The target is a SpoIIAA-like protein from Mariprofundus.

Target sequence: MSIELEFKSNGVIIWHSGVVTGEDLILANKDVYSYKYDEGLLFQLADLSDVEDFDVSSNDMATLAAMDKQFIKGIKQFGCTVAPTDVLFGASRQWSAQAQKDGFDSHVVRSMDEAIAWFKSKGITVTLENKLDE

Starting nanobody (VHH), numbered sequentially along the chain: QVQLQESGGGLVQAGDSLRLSCTTSGSLSSFKRVGWFRQAPGEEREFGASISRAGGARYADSVKGRFTISRDNAKNTVYLQMNSLKAEDTAVYYCAAGNRPRGYRTSDYDYWGQGTQVTVSS

Co-folded model of the target and the binder:
């Protein structure tokens, strides 16, 4: 599985790994916007740390952009992408600049700590599970 | 059948350094993530550090800045360099490997070593 969603009362953490396809992103995006957030969908945090490659077509990108525009419209949300490598970081910044036009304040960082600090600077609390679960 | 074998544990003094190794019986690149967990007496197993096949490292707050995880694909080995050791670092250290996107919970890992004891005395 290339994408795992970790839902919170106020947002979602989107864990990516391996080869991520456009279909994977589209399906995950549908789940992100259909989930009932008790405090509203205030943040999206995309972790790309384990991504090896993207297999995403221009048509897939257009579909994703249309979905985001439809669901983000009129709602202030904050997005942050964790992209540790220079290649992932550069590509993510271009996407981030495009998304800001529709009320989606977004940012690209190289670590989860930086992402959490950025959200905190926006008044958004993001909690990571740091303890072992069994 | 995947086997993980930890080595490099032992008794050291506070402030010392120690390097743990985890060697896989197959190709290290067959796993999306390899990590280190630790379990102190009477406590639950807790996340220490992990490294993905893509080279992304993650650290628990308690070890950040002191521990460094790295990998050597040619030797099928993942290393945990532990610097500035403290008594609170005393634990059995377990190597773990898995293919889940999230990588800081024990449930994210399918394969486990038997553990190596690290004891830090003052």
């Amino acid at each position: 599985m290339s994408i795992e969603l970790e839902f919170k009362s106020n947002g979602v953490i989107i864990w990516h790994s391996g080869v991520v396809t456009g279909e994977d992103l589209i399906l995950a995006n549908k789940d992100v916007y259909s989930y009932k957030y008790d405090e509203g969908l205030l943040f999206q945090l995309a972790d790309l740390s384990d991504v090896e490659d993207f297999d995403v077509s221009s048509n897939d990108m257009a579909t994703l952009a249309a979905m985001d525009k439809q669901f983000i419209k009129g709602i202030k949300q904050f997005g942050c992408t964790v992209a540790p490598t220079d290649v992932l970081f550069g590509a993510s910044r271009q996407w981030s600049a495009q998304a800001q036009k529709d009320g989606f304040d977004s940012h690209v960082v190289r670590s989860m700590d930086e992402a959490i600090a950025w959200f905190k600077s926006k008044g958004i609390t993001v909690t990571l599970e740091n303890k072992l679960d069994e | 059948q995947v086997q993980l074998q930890e080595s490099g544990g032992g008794l050291v003094q506070a402030g010392d350094s120690l390097r743990l190794s985890c060697t896989t019986s197959g190709s290290l690149s067959s796993f999306k993530r390899v990590g280190w967990f630790r379990q102190a007496p009477g406590e639950e197993r807790e996340f220490g550090a992990s490294i993905s096949r893509a080279g992304g490292a993650r650290y628990a707050d308690s070890v950040k800045g002191r521990f460094t995880i790295s990998r050597d694909n040619a030797k099928n080995t993942v290393y945990l360099q532990m610097n500035s050791l403290k008594a609170e670092d005393t634990a059995v250290y377990y190597c773990a490997a898995g293919n889940r996107p999230r990588g800081y919970r024990t449930s994210d890992y399918d394969y486990w070593g038997q553990g190596t004891q690290v004891t830090v005395s003052s």

All structures and outcomes here are computed rather than measured, so they are plausible predictions that remain untested.

What happens when the starting binder takes two swaps, S52Y/Y104F, in CDR2 and CDR3?

Result: Predicted affinity rises sharply, and this design becomes the parent, the base for further swaps. Binder S52 touches and hydrogen-bonds to target D50 alone. The larger tyrosine lies against target S17, D50 and E52, and hydrogen-bonds to E52 and the backbones of G18 and D50. At binder position 104, phenylalanine loses the hydrogen bond to target E6, keeps W15 and adds N130. The tyrosine's wider reach may explain the gain, but this pair cannot separate the swaps.

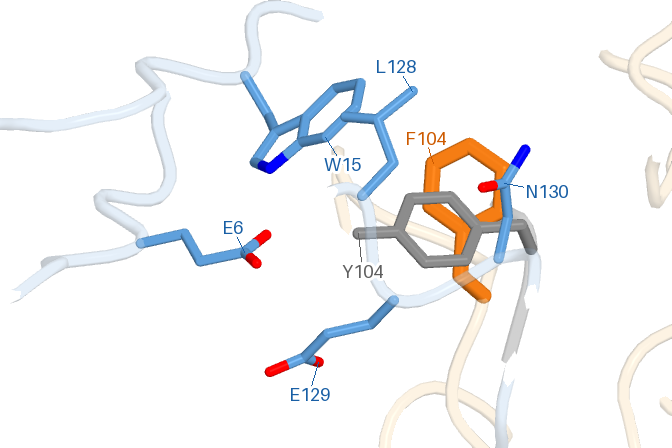
Y104F near target E6, W15, L128, E129 and N130, with the old side chain gray, the new one orange and target residues blue. The close-ups each come from a single predicted structure, whose polar contacts are dashed; some don't hold up in repeat predictions, and the text doesn't count them.

How does Y52F/R100K, in the binder's CDR2 and CDR3, compare with the parent?

Result: The calculation strongly disfavors it and finds no reliable placement for the binder. Phenylalanine lacks the hydroxyl that Y52 can offer to target G18 and E52, while lysine changes the group that forms a salt bridge with target E4. Either swap could be responsible.

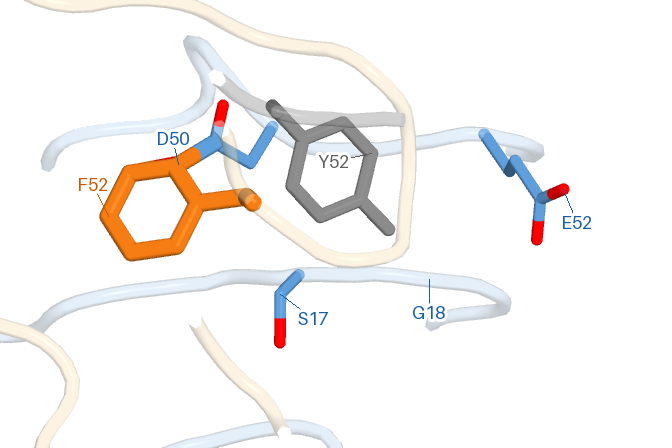
Y52F beside target S17, G18, D50 and E52.

What does A54V do in the binder's CDR2?

Result: Predicted affinity falls steeply, and the binding position becomes uncertain. A54 has no consistent target contact in the parent, so lost contacts do not explain this. A branched valine may crowd the loop or alter its shape.

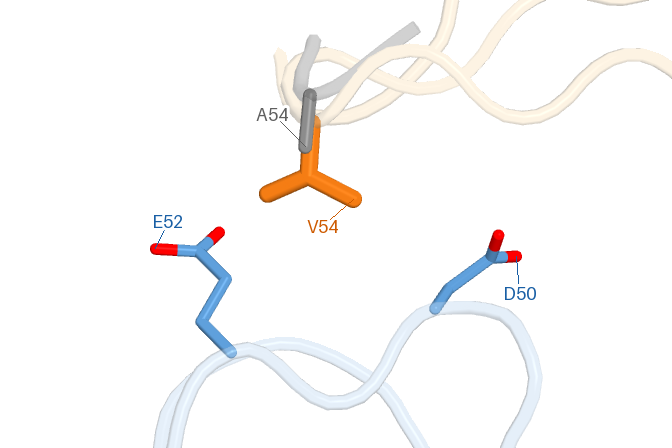
A54V overlaid on the parent's pose, near target D50 and E52.

How does the binder fare with R33N in CDR1?

Result: This design is heavily disfavored by the calculation, with no dependable model of the complex. Binder R33 forms a salt bridge with target D50. Asparagine is shorter and neutral, so the likely cost is the loss of that charge pair.

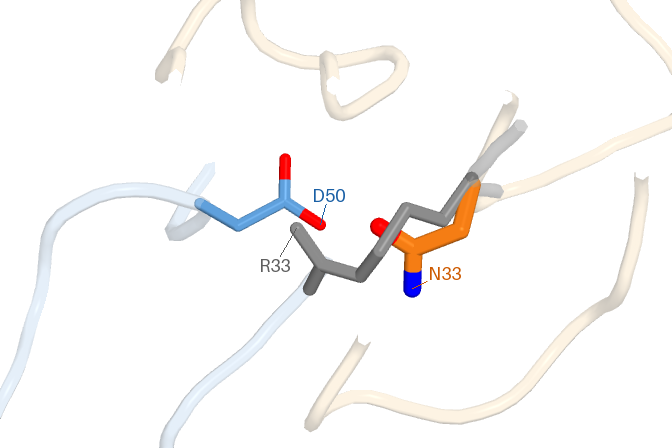
R33N with target D50.

What follows from R58D in the binder's CDR2?

Result: There is a large fall in predicted affinity, and no clear binding arrangement emerges. Binder R58 forms salt bridges with target D47 and D50. Aspartate would put a negative charge near those acids, probably replacing attraction with repulsion.

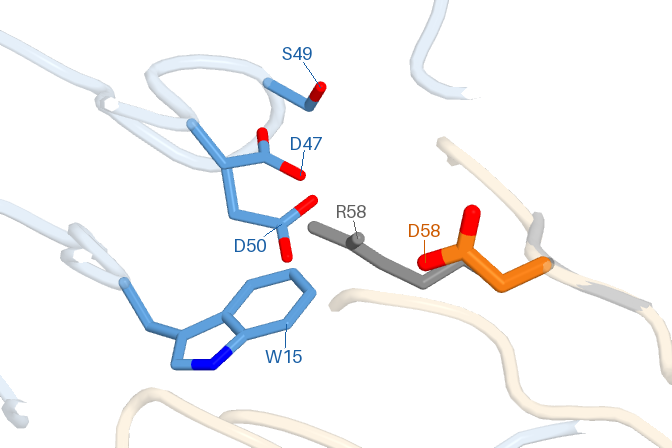
R58D overlaid on the parent's pose, with target W15, D47, S49 and D50.

What about R100K alone, in the binder's CDR3?

Result: Predicted affinity falls sharply, and the binder cannot be placed with confidence. Binder R100 pairs with target E4, and lysine keeps the positive charge, so charge alone seems insufficient. Arginine's longer reach and flat, hydrogen-bonding guanidinium group may matter. This swap could account for the Y52F/R100K outcome by itself, leaving the effect of Y52F unknown.

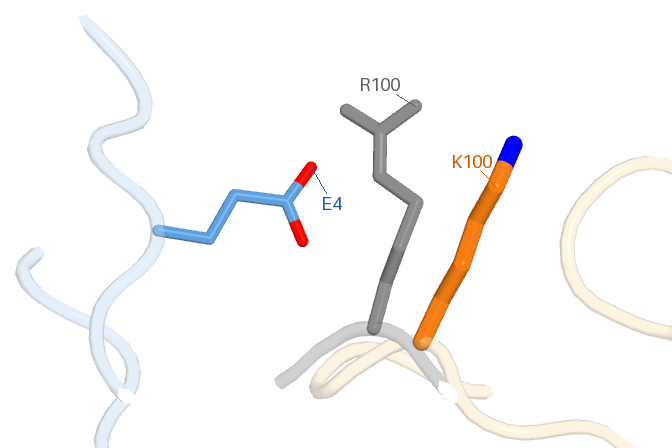
R100K with target E4.

What is the effect of R105I in the binder's CDR3?

Result: The calculation favors it, and the parent now carries S52Y/Y104F/R105I. Binder R105 forms a salt bridge with target E129, whereas isoleucine only grazes that residue. Nearby, binder R102 gains a backbone hydrogen bond to target E4. This particular salt bridge appears dispensable, and the swap may let the loop settle more favorably.

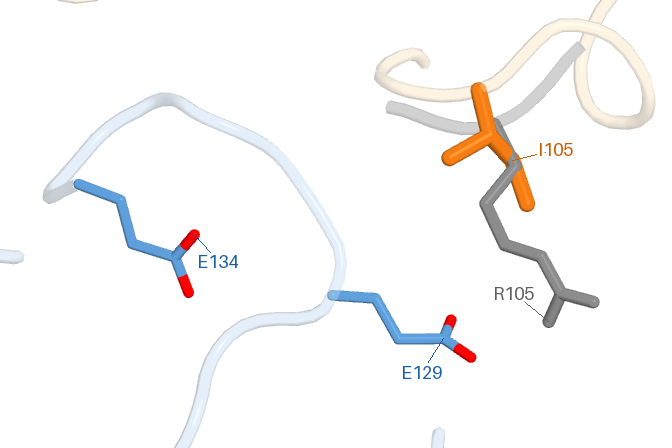
R105I near target E129 and E134.

What happens with R58F in the binder's CDR2?

Result: The design is strongly disfavored by the calculation, which settles on no trustworthy complex. Phenylalanine offers a nonpolar ring but cannot replace the salt bridges to target D47 and D50. Since both an acidic and a neutral replacement fare badly, losing the arginine's charge pairs is the likely common cause.

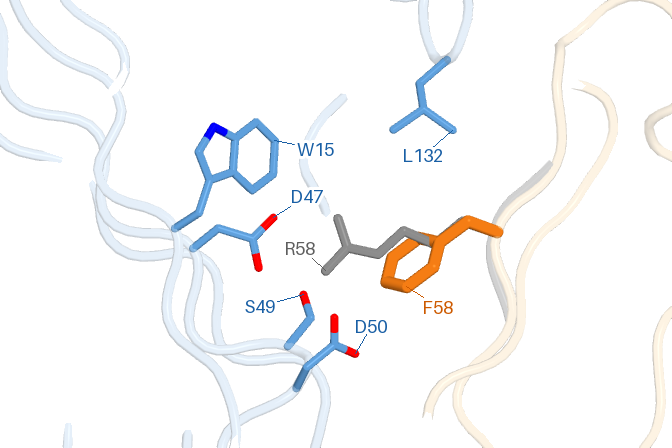
R58F overlaid on the parent's pose, with target W15, D47, S49, D50 and L132.

How does Y52N, in the binder's CDR2, change the prediction?

Result: Predicted affinity falls. The tyrosine rests against target S17, D50 and E52 and hydrogen-bonds to E52 and the G18 backbone. Asparagine offers just a hydrogen bond to D50. Binder K32 gains some packing with target S17, apparently too little to replace the ring's broad contact.

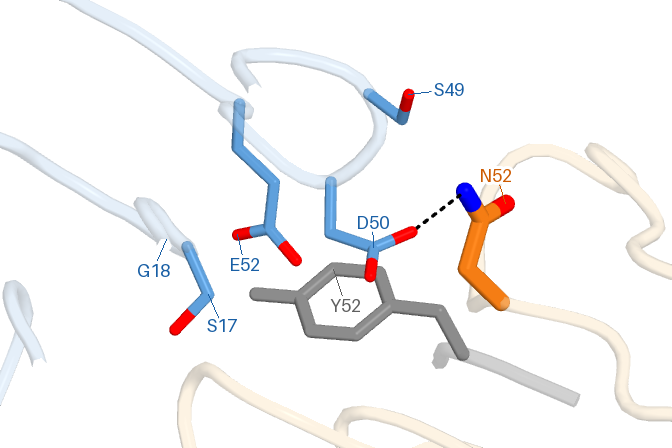
Y52N beside target S17, G18, S49, D50 and E52.

What does Y52S, a return to the starting residue in the binder's CDR2, do?

Result: A steep fall in predicted affinity follows. Serine again touches and hydrogen-bonds to target D50, but gives up the tyrosine's contacts with S17, G18 and E52. A new contact between binder I105 and target L132 does not make up the difference. This reversal isolates position 52 and supports the idea that S52Y contributes to the gain in the first design.

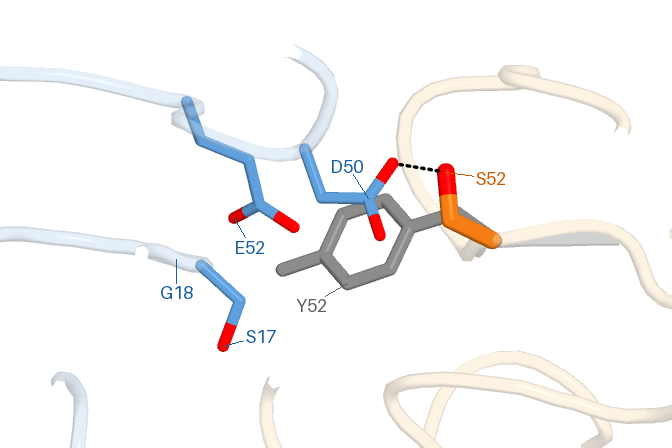
Y52S beside target S17, G18, D50 and E52.

How does the binder fare with K32R/F104Y, in CDR1 and CDR3?

Result: The calculation disfavors the pair by a wide margin. Arginine at binder position 32 keeps the hydrogen bond to target S17 but loses the one to the M1 backbone. Binder Y104 regains its hydrogen bond to target E6 and adds L128 and E129 to the contacts with W15 and N130. Elsewhere, binder Y52 loses its hydrogen bond to target E52, and binder P101 no longer touches target H16. The losses may outweigh the gains, though this design alone cannot assign them to either swap.

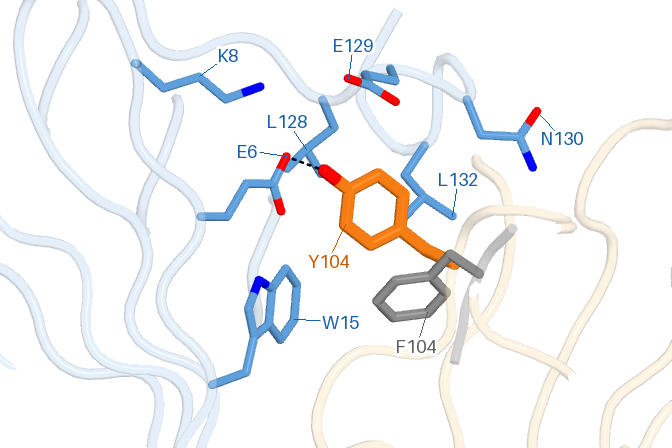
F104Y near target E6, K8, W15, L128, E129, N130 and L132.

What follows from D108L in the binder's CDR3?

Result: Predicted affinity falls a long way, and the binder's placement is left in doubt. Binder D108 sits close to target E4, so removing its negative charge might be expected to ease repulsion. That contact does not explain the outcome. The aspartate may help hold CDR3 in shape, or leucine may be poorly suited to these polar surroundings.

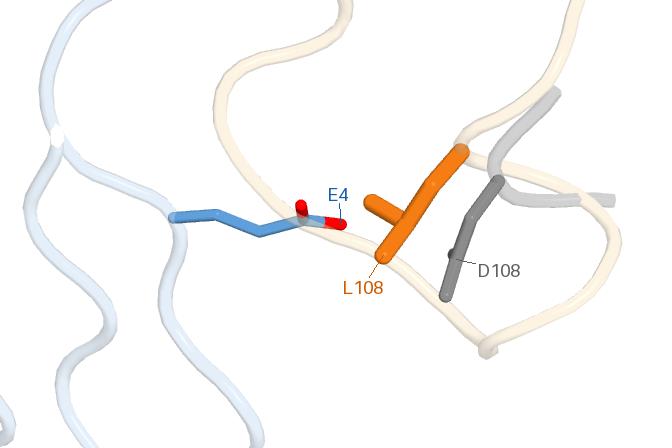
D108L overlaid on the parent's pose, near target E4.

What is the effect of R33G in the binder's CDR1?

Result: It is heavily disfavored by the calculation, and no convincing binding position is found. Glycine removes the side chain that pairs with target D50 and may also loosen the backbone. Taken with R33N, this suggests that the salt bridge is an important anchor.

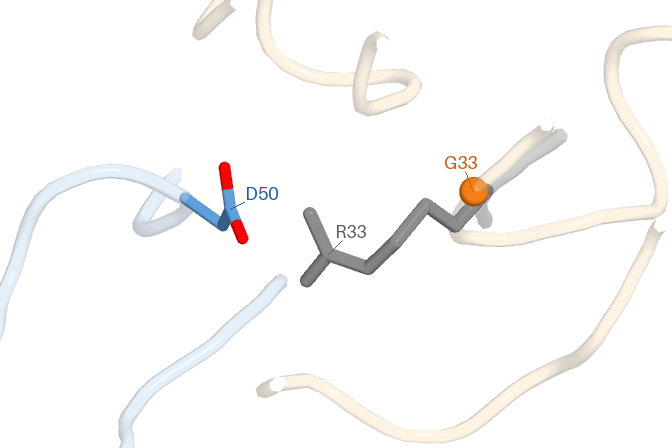
R33G with target D50.

What about F104Y alone, in the binder's CDR3?

Result: Predicted affinity rises, and this design becomes the parent, differing from the start only by S52Y/R105I. Phenylalanine lies against target W15 and N130. Tyrosine keeps W15, trades N130 for E6, L128, E129 and L132, and hydrogen-bonds to E6 and the E129 backbone. A ring with a polar tip seems to suit this mix of nonpolar and acidic residues. The outcome points to K32R as the likely liability in K32R/F104Y, and to S52Y as the useful swap in the first design.

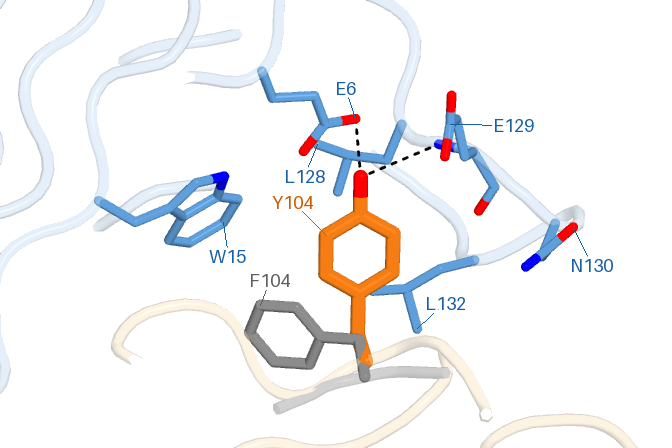
F104Y near target E6, W15, L128, E129, N130 and L132.

How does R102Q, in the binder's CDR3, compare with the parent?

Result: The calculation strongly disfavors it and yields no reliable complex. Binder R102 forms salt bridges with target E4, E6 and E129, rests on E4 and W15, and makes a backbone hydrogen bond to E4. Glutamine can hydrogen-bond, but it is shorter and uncharged, so it probably cannot engage this cluster of acids in the same way.

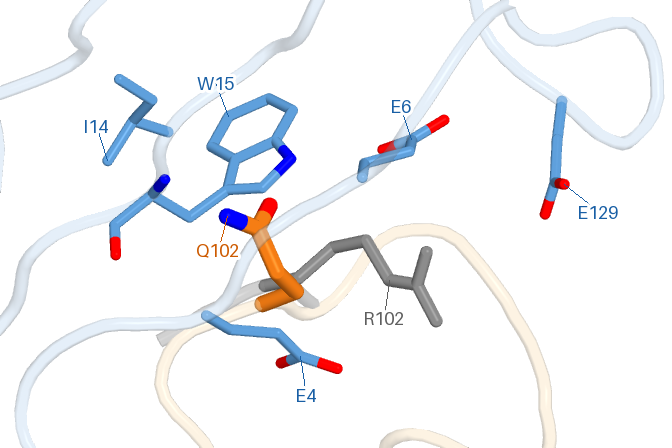
R102Q overlaid on the parent's pose, with target E4, E6, I14, W15 and E129.

What happens when the binder takes Y52S/P101Y, in CDR2 and CDR3?

Result: There is a sharp fall in predicted affinity, with the binding arrangement unresolved. Binder P101 nestles against target M1, S2, I3, E4, W15 and H16, where a bulky tyrosine may not fit. However, Y52S removes the ring beside target S17, D50 and E52 and is already costly alone, so the effect of P101Y cannot be separated.

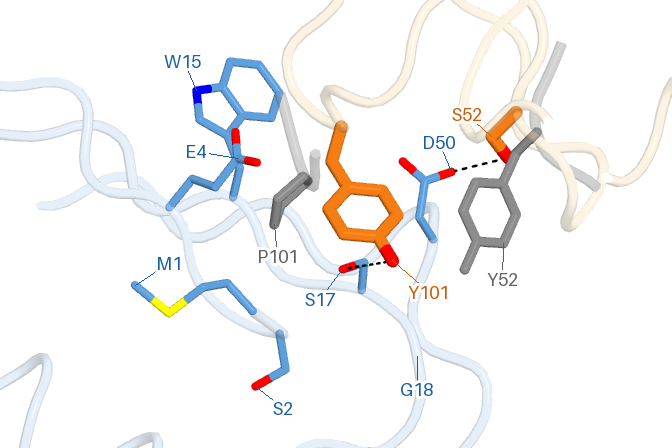
P101Y and Y52S with target M1, S2, E4, W15, S17, G18 and D50.

What does P101I do in the binder's CDR3?

Result: Predicted affinity falls steeply, and the model cannot position the binder reliably. Isoleucine is nonpolar like proline, but it is branched and lacks the ring that restrains the backbone. The close fit against the target's N-terminal residues, W15 and H16 probably depends on proline's compact shape, its rigidity or both.

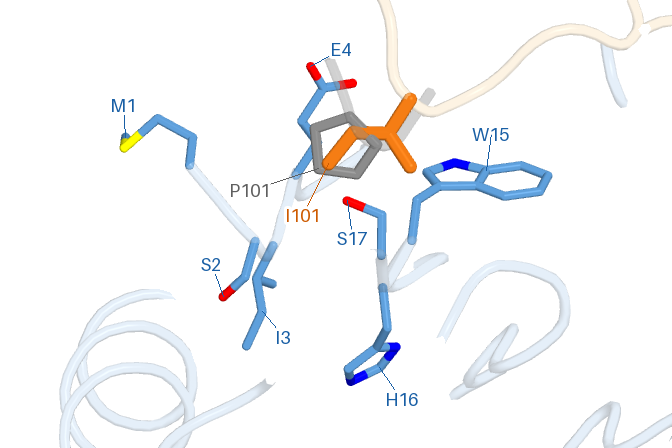
P101I among target M1, S2, I3, E4, W15, H16 and S17.

How does R53K/P101R, in the binder's CDR2 and CDR3, change the prediction?

Result: This pair is strongly disfavored by the calculation, and no well-defined complex emerges. Binder R53 forms a salt bridge with target E52, which the shorter lysine might or might not preserve. Arginine at binder position 101 puts a long, charged side chain where proline fits closely. P101I makes the loss of proline a plausible cause, but neither swap is tested alone.

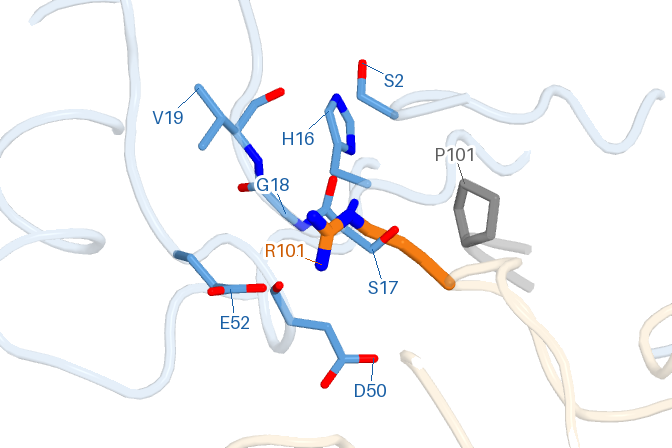
P101R overlaid on the parent's pose, near target S2, H16, S17, G18, V19, D50 and E52.

The best design overall is S52Y/R105I, with position 104 back to its original tyrosine. Its predicted affinity is far above that of the starting binder, and its interface is modelled with confidence.

Final sequence: QVQLQESGGGLVQAGDSLRLSCTTSGSLSSFKRVGWFRQAPGEEREFGASIYRAGGARYADSVKGRFTISRDNAKNTVYLQMNSLKAEDTAVYYCAAGNRPRGYITSDYDYWGQGTQVTVSS

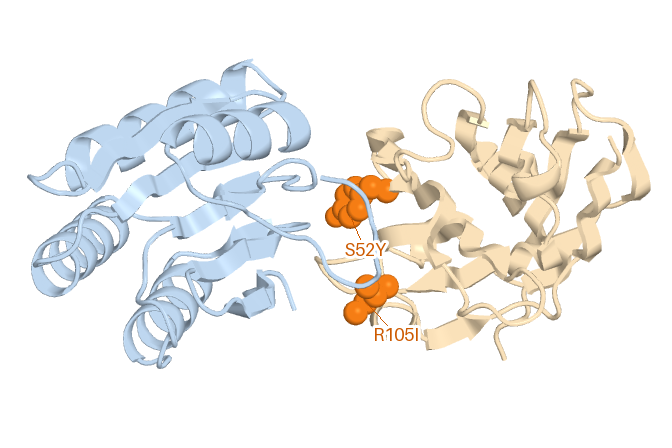
The whole final complex, with the target pale blue, the binder pale orange and the side chains changed by S52Y/R105I as orange spheres.

Against this acidic surface, the predictions favor a binder with well-placed arginines: R33 facing target D50, R58 facing target D47 and D50, R100 facing target E4, and R102 reaching target E4, E6 and E129. Binder R53 and K64 also pair with target E52 and D113, though their individual importance is untested. Alongside these charges, the calculation prefers tyrosines that can both pack and hydrogen-bond, at binder position 52 beside target S17, G18, D50 and E52, and at position 104 beside target E6, W15 and the C-terminal loop. It also favors a compact proline at binder position 101, isoleucine over arginine at 105, and probably lysine over arginine at 32.

The predictions argue against removing the binder's arginines at 33, 58, 100 or 102, even for lysine in the case of 100. They also disfavor small polar residues at 52, bulkier ones at 101, valine at 54 and leucine at 108. Those last two show that a residue with no helpful target contact can still matter to the modelled complex.